# Nanobody substitutions against a Burkholderiaceae protein

A lone tyrosine stood out on one strand of the site, among small hydrophobic residues and acidic loops. It belonged to the target, a hypothetical protein from Burkholderiaceae, possibly represented here by a single domain. The binder was a 126-residue nanobody. All structures and changes in binding were computed, and none was measured.

Target sequence: MVSTVEREIPVKAYVVNQGGQLVATLENGVEIREDDPRVLADRLFEAGVRKEEVAMPDWRAGDVSPHAGVKIKLYARLAQLREL

Starting nanobody: QVQLQESGGGLVQAGGSLTLSCAVSGLPISNALLGWFRQAPGKEREFVAAINEPFRRIYYTDSVKGRFTISRDNAKNTVFLQMNSLKPEDTAVYYCAADRNISVYGTDLPELYAYWGQGTQVTVSS

Predicted complex (target, then binder):
Amino acid sequence: MVSTVEREIPVKAYVVNQGGQLVATLENGVEIREDDPRVLADRLFEAGVRKEEVAMPDWRAGDVSPHAGVKIKLYARLAQLREL
Amino acid sequence: QVQLQESGGGLVQAGGSLTLSCAVSGLPISNALLGWFRQAPGKEREFVAAINEPFRRIYYTDSVKGRFTISRDNAKNTVFLQMNSLKPEDTAVYYCAADRNISVYGTDLPELYAYWGQGTQVTVSS
Repeated sequence: MVSTVEREIPVKAYVVNQGGQLVATLENGVEIREDDPRVLADRLFEAGVRKEEVAMPDWRAGDVSPHAGVKIKLYARLAQLREL
Repeated sequence: QVQLQESGGGLVQAGGSLTLSCAVSGLPISNALLGWFRQAPGKEREFVAAINEPFRRIYYTDSVKGRFTISRDNAKNTVFLQMNSLKPEDTAVYYCAADRNISVYGTDLPELYAYWGQGTQVTVSS
């Protein structure tokens, strides 16, 4: 039997930059690919993923890390969707 | 090219401790699933522990929970297995494994992992 140890708020989506496109990976390994961070946020929200459950590499990951402006747009849209 | 190299195996008395290391090249462990498996003579390879860094999940097989700790150092791109309170039944070749697919399910299945090290022998004497 395998035991899982989760810490703090669990991550449910991990978002990277891949060749100028955003790629979100969900817990089951399914990928969502979008150019527009707001569209990606909409799709993540529809999949049940909330702002606090999204993680991204920091700037030290280089090209894999989404640009700061893109990160801001993604998180802002997720915050907006929570209020609707 | 992804390469995994285990180290830290050896002979230890029951009740003792060892730390295994797995140096990974060609795959950032911060974006990967990393696991430890072991194989005793005449037995099938069995799951020991895994870490899914992106999703912040750690997994253990029940027989090692509380005794073994998986950890990593992202700056060194290295995964560790701290083994405490070792028992003769822990004797095995220990393999490090990795995969780019970061699904949180099925982490105990060897077929999930695309990349494997050559293994390091751990022998626990009574």

Residues were numbered sequentially along each chain, without an antibody numbering scheme. Each mutant was made from the working design, the best one so far, and compared with it. The starting nanobody could not be placed reliably on the target.

## The CDR3 and CDR1 loops

For N101R, predicted binding to the target was higher. With Asn101 in CDR3, the complex had been too uncertain to assign contacts. Arg101 made no consistent contact either, so the interface did not explain the gain. This mutant became the working design.

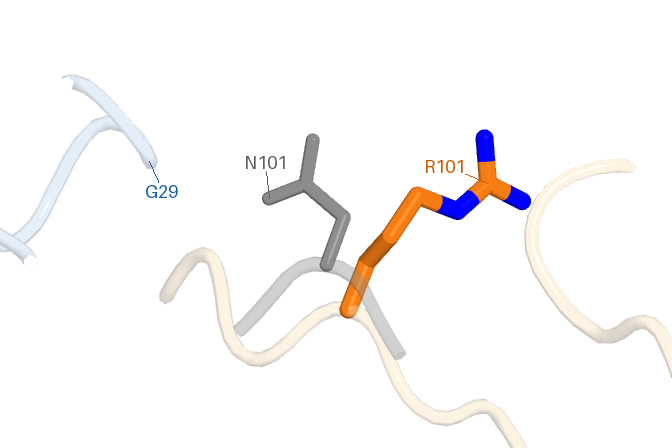
N101R near target Gly29, with the old side chain in gray, the new one in orange and the target in blue. Each close-up shows one of several predicted models, with close polar atoms joined by dashes; a bond that most other predictions lack is treated as absent in the text.

Next came P28T, for which predicted binding held about steady. Neither proline nor threonine at this CDR1 position maintained contact with the target. The substitution was not kept.

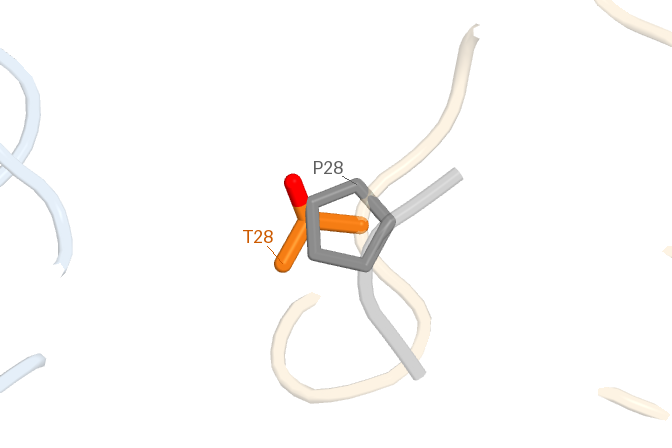
P28T, with no target residue close enough to draw.

## CDR2 and the region around target Glu27

With F55T/R57Y in place, the binder was predicted to fall far short of the working design. In CDR2, Phe55 had rested against target Val11, Lys12, Tyr14, Thr25, Leu26 and Glu27. Binder Arg57 had formed salt bridges with target Glu6 and Glu27 and a hydrogen bond to the Val11 backbone. The mutant had no dependable placement. It lacked both the broad ring at 55 and the positive charge at 57, and either loss could have mattered.

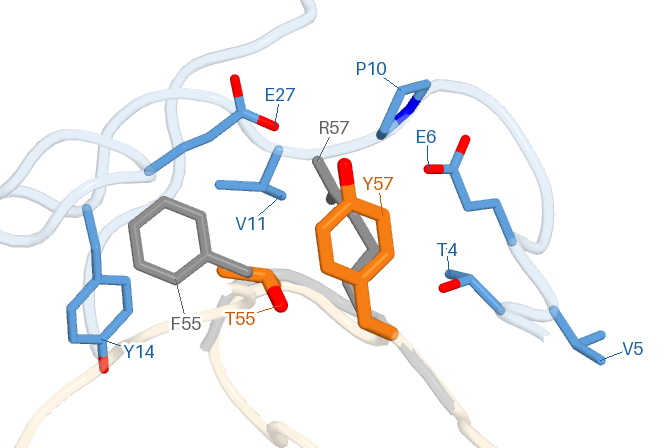
F55T/R57Y laid onto the earlier pose, with target Thr4, Val5, Glu6, Pro10, Val11, Tyr14 and Glu27.

The binder bearing V104N was predicted to engage the target far less tightly than the working design. Val104 in CDR3 had lain against target Glu27 and shared a backbone-to-backbone hydrogen bond with it. With asparagine, the binding arrangement became uncertain. The branched, nonpolar valine may have helped hold that stretch of backbone in position.

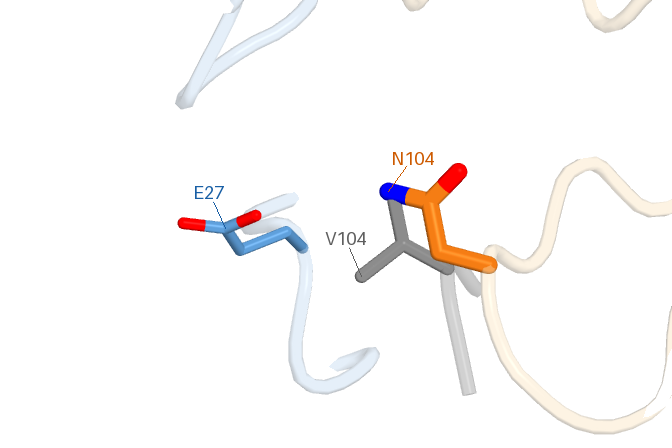
V104N beside target Glu27.

R57Q seemed to diminish predicted affinity sharply, and the mutant could not be positioned reliably. Glutamine can donate a hydrogen bond, as Arg57 had to target Val11, but it is shorter and cannot form salt bridges with Glu6 and Glu27. This substitution isolated position 57 and suggested that the acidic pair called for a long, positive side chain.

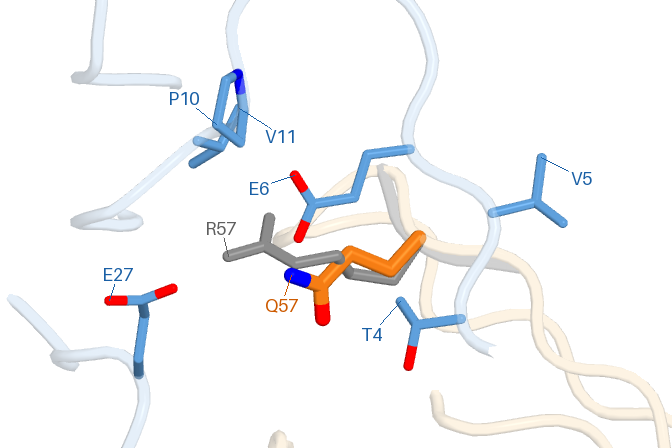
R57Q laid onto the earlier pose, with target Thr4, Val5, Glu6, Pro10, Val11 and Glu27.

For R56L/I58M, the predicted call was a large drop in binding. Binder Arg56 had leaned on target Val11, while binder Ile58 had paired its backbone with target Val5. The mutant had no trustworthy placement. Replacing a β-branched isoleucine might have loosened that pairing, but the two substitutions could not be judged separately.

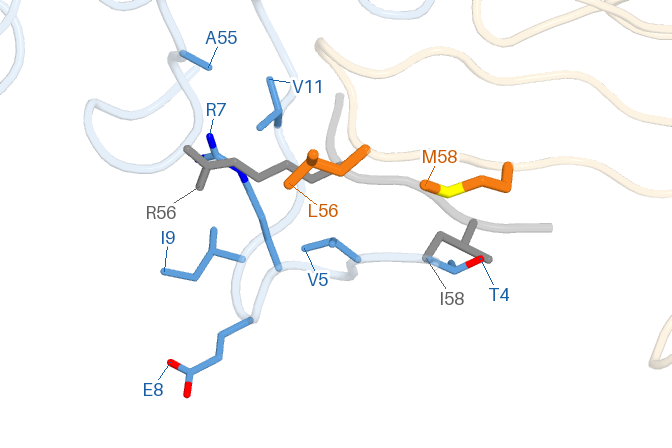
R56L/I58M with target Thr4, Val5, Arg7, Glu8, Ile9, Val11 and Ala55.

## The Tyr14 patch and the interface rim

For N31L/S103G, predicted binding was much higher. In CDR1, Asn31 had hydrogen-bonded to target Tyr14, whereas Leu31 nestled against both Tyr14 and Val64. In CDR3, Ser103 had hydrogen-bonded to the target Glu27 backbone, whereas Gly103 only grazed Leu26, Glu27 and Gly29. Added hydrophobic burial, a freer loop or both might have outweighed the lost hydrogen bonds. The pair was carried forward in the working design.

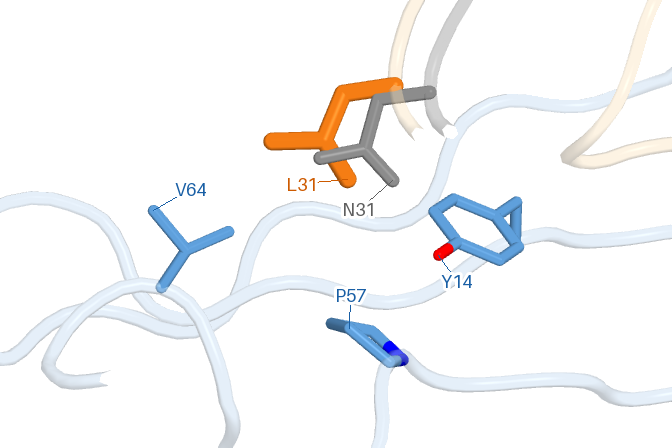
N31L with target Tyr14, Pro57 and Val64.

With A114D, predicted binding worsened. This CDR3 position had no lasting contact as alanine or aspartate, so the contacts offered no explanation.

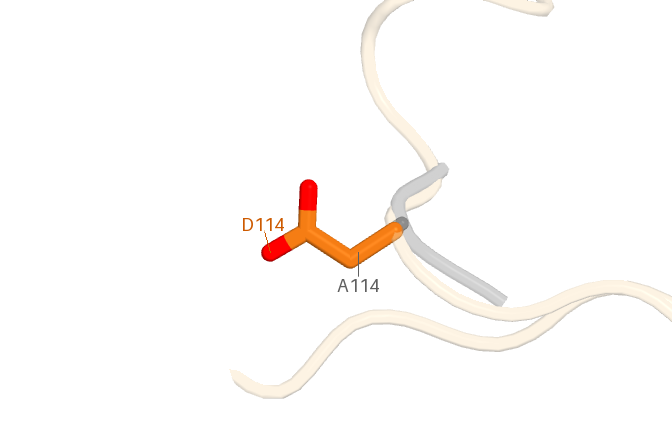
A114D, with no target residue within drawing range.

Carrying I58Y/D108F, the binder underperformed the working design in the prediction. Ile58 had by then only brushed target Ser3, Thr4 and Val5, and Tyr58 lost even that. CDR3 position 108 had no regular partner as aspartate or phenylalanine. Neither ring found a surface to cover, though the decline could not be assigned to one alone.

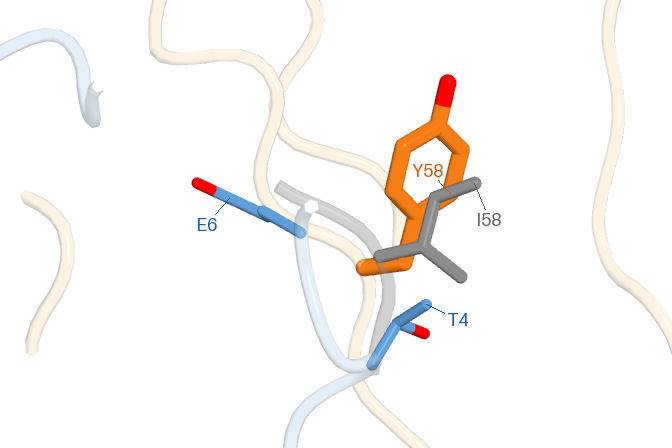
I58Y with target Thr4 and Glu6.

The binder bearing L112R was predicted to engage the target more tightly, and it became the working design. Neither Leu112 nor Arg112 in CDR3 touched the target consistently. Added positive charge might have suited the acidic site from a distance, but no contact confirmed this.

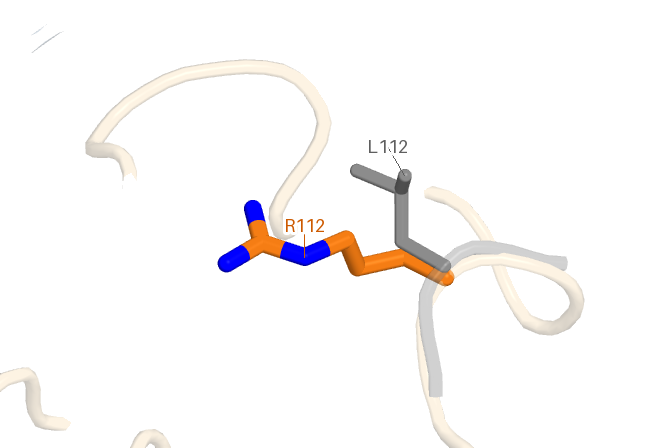
L112R, with no target residue near enough to show.

## The CDR2 tip and the CDR3 edge

P54T/R56H seemed to diminish predicted affinity greatly. Binder Pro54 had sat against target Tyr14, and binder Arg56 against Val11. No well-defined complex emerged for the mutant. Losing proline's rigidity or arginine's reach could each have disturbed the tip of CDR2.

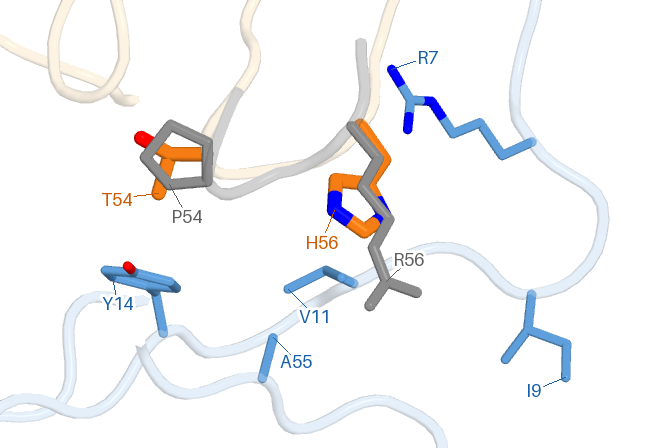
P54T/R56H with target Arg7, Ile9, Val11, Tyr14 and Ala55.

The predicted call on F55K was a steep loss of binding. Phe55 had covered target Val11 through Tyr14 and Thr25 through Glu27, and with lysine the binder no longer settled convincingly. A flexible, charged chain was probably a poor replacement for a flat ring spanning both segments, even with Glu27 nearby. The same reading fitted the earlier threonine.

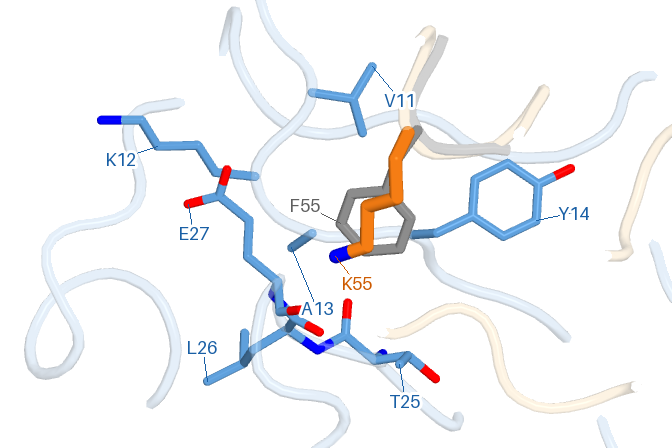
F55K laid onto the earlier pose, with target Val11, Lys12, Ala13, Tyr14, Thr25, Leu26 and Glu27.

For G103M, predicted binding was lower. Gly103 had skimmed target Leu26, Glu27 and Gly29, while Met103 pressed against Asn28. The new contact brought no net benefit, perhaps because this close approach between loops favored glycine's small size and backbone freedom.

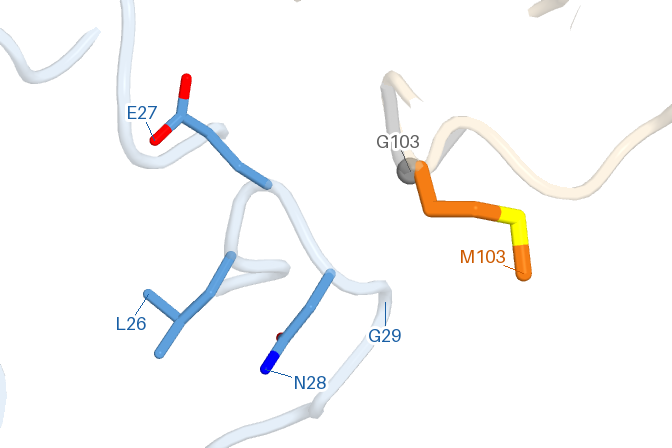
G103M with target Leu26, Glu27, Asn28 and Gly29.

Y105L also worsened predicted binding. Tyr105 in CDR3 had lain across target Glu27 and Asn28, but leucine reached only Asn28. Elsewhere, binder Lys65 lost its hydrogen bond to target Ser3, and binder Arg56 came close to the like-charged target Arg7. The smaller side chain may have let the whole binder shift.

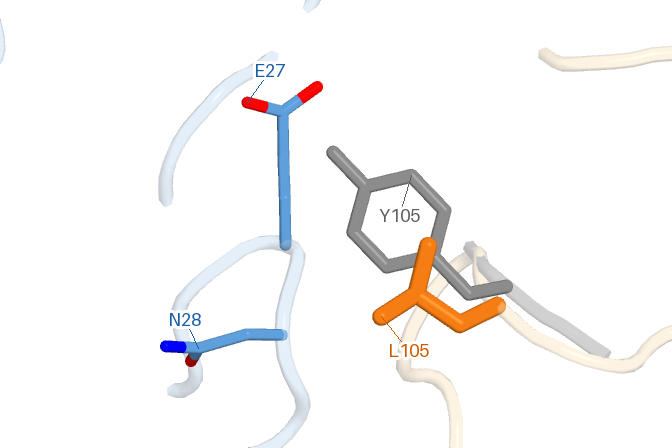
Y105L with target Glu27 and Asn28.

With T107V in place, the binder roughly matched the working design in predicted binding. Neither of these similarly shaped residues gave CDR3 a persistent contact, and threonine was retained.

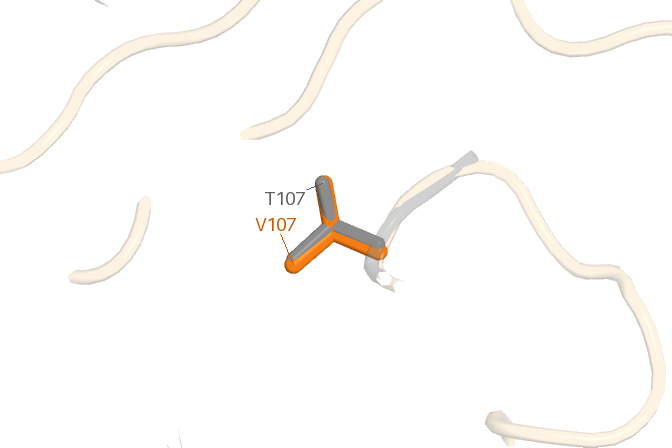
T107V, with no target residue close enough to draw.

The binder bearing P54Q was predicted to engage the target far less tightly. Gln54 still touched target Tyr14, as Pro54 had, but binder Leu31 lost its contact with that ring. Proline probably shaped the CDR2 tip so that both residues could meet the tyrosine, an inference also consistent with the earlier Thr54 mutant.

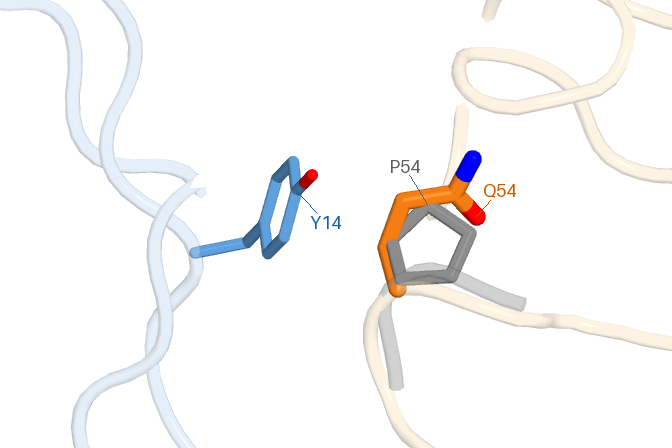
P54Q beside target Tyr14.

## The assembled interface

The best design overall carried N31L/N101R/S103G/L112R. It was predicted to bind far better than the start, with a confidently modelled interface.

Final nanobody: QVQLQESGGGLVQAGGSLTLSCAVSGLPISLALLGWFRQAPGKEREFVAAINEPFRRIYYTDSVKGRFTISRDNAKNTVFLQMNSLKPEDTAVYYCAADRRIGVYGTDLPERYAYWGQGTQVTVSS

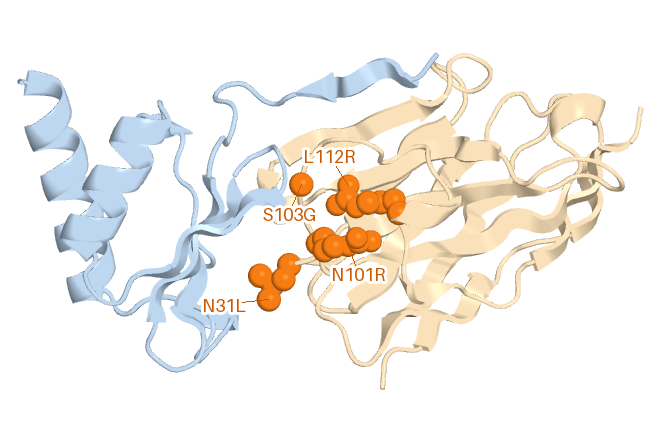
The whole final complex, with the target in pale blue, the binder in pale orange and side chains differing from the start as orange spheres.

The predictions favored a binder centered on CDR2, with a broad aromatic ring at 55 spanning two target segments, a rigid proline at 54 against target Tyr14, and arginine at 57 bridging target Glu6 and Glu27. Nonpolar Leu31 and Ile102 of the binder also surrounded Tyr14, although Leu31 was introduced only alongside Gly103 and position 102 was never varied. Along the target's Glu27–Asn28 loop, the preferred CDR3 residues were a small glycine at 103, a branched valine at 104 and an aromatic tyrosine at 105.

Binder Ile58, Tyr60 and Asp62 made backbone hydrogen bonds with target Val5, Ser3 and Met1, respectively, supported by nearby contacts from binder Phe47, Tyr59, Lys65 and Asp108. Arg56 and Ile58 appeared worth keeping, though each was changed only in double mutants. Away from direct contact, the predictions favored arginine at 101 and 112 and were indifferent to the substitutions tried at 28 and 107. They argued against replacing Pro54 or Phe55 with polar residues, neutralizing Arg57, adding bulk at 103, making 104 polar, shrinking Tyr105 or placing a negative charge at 114.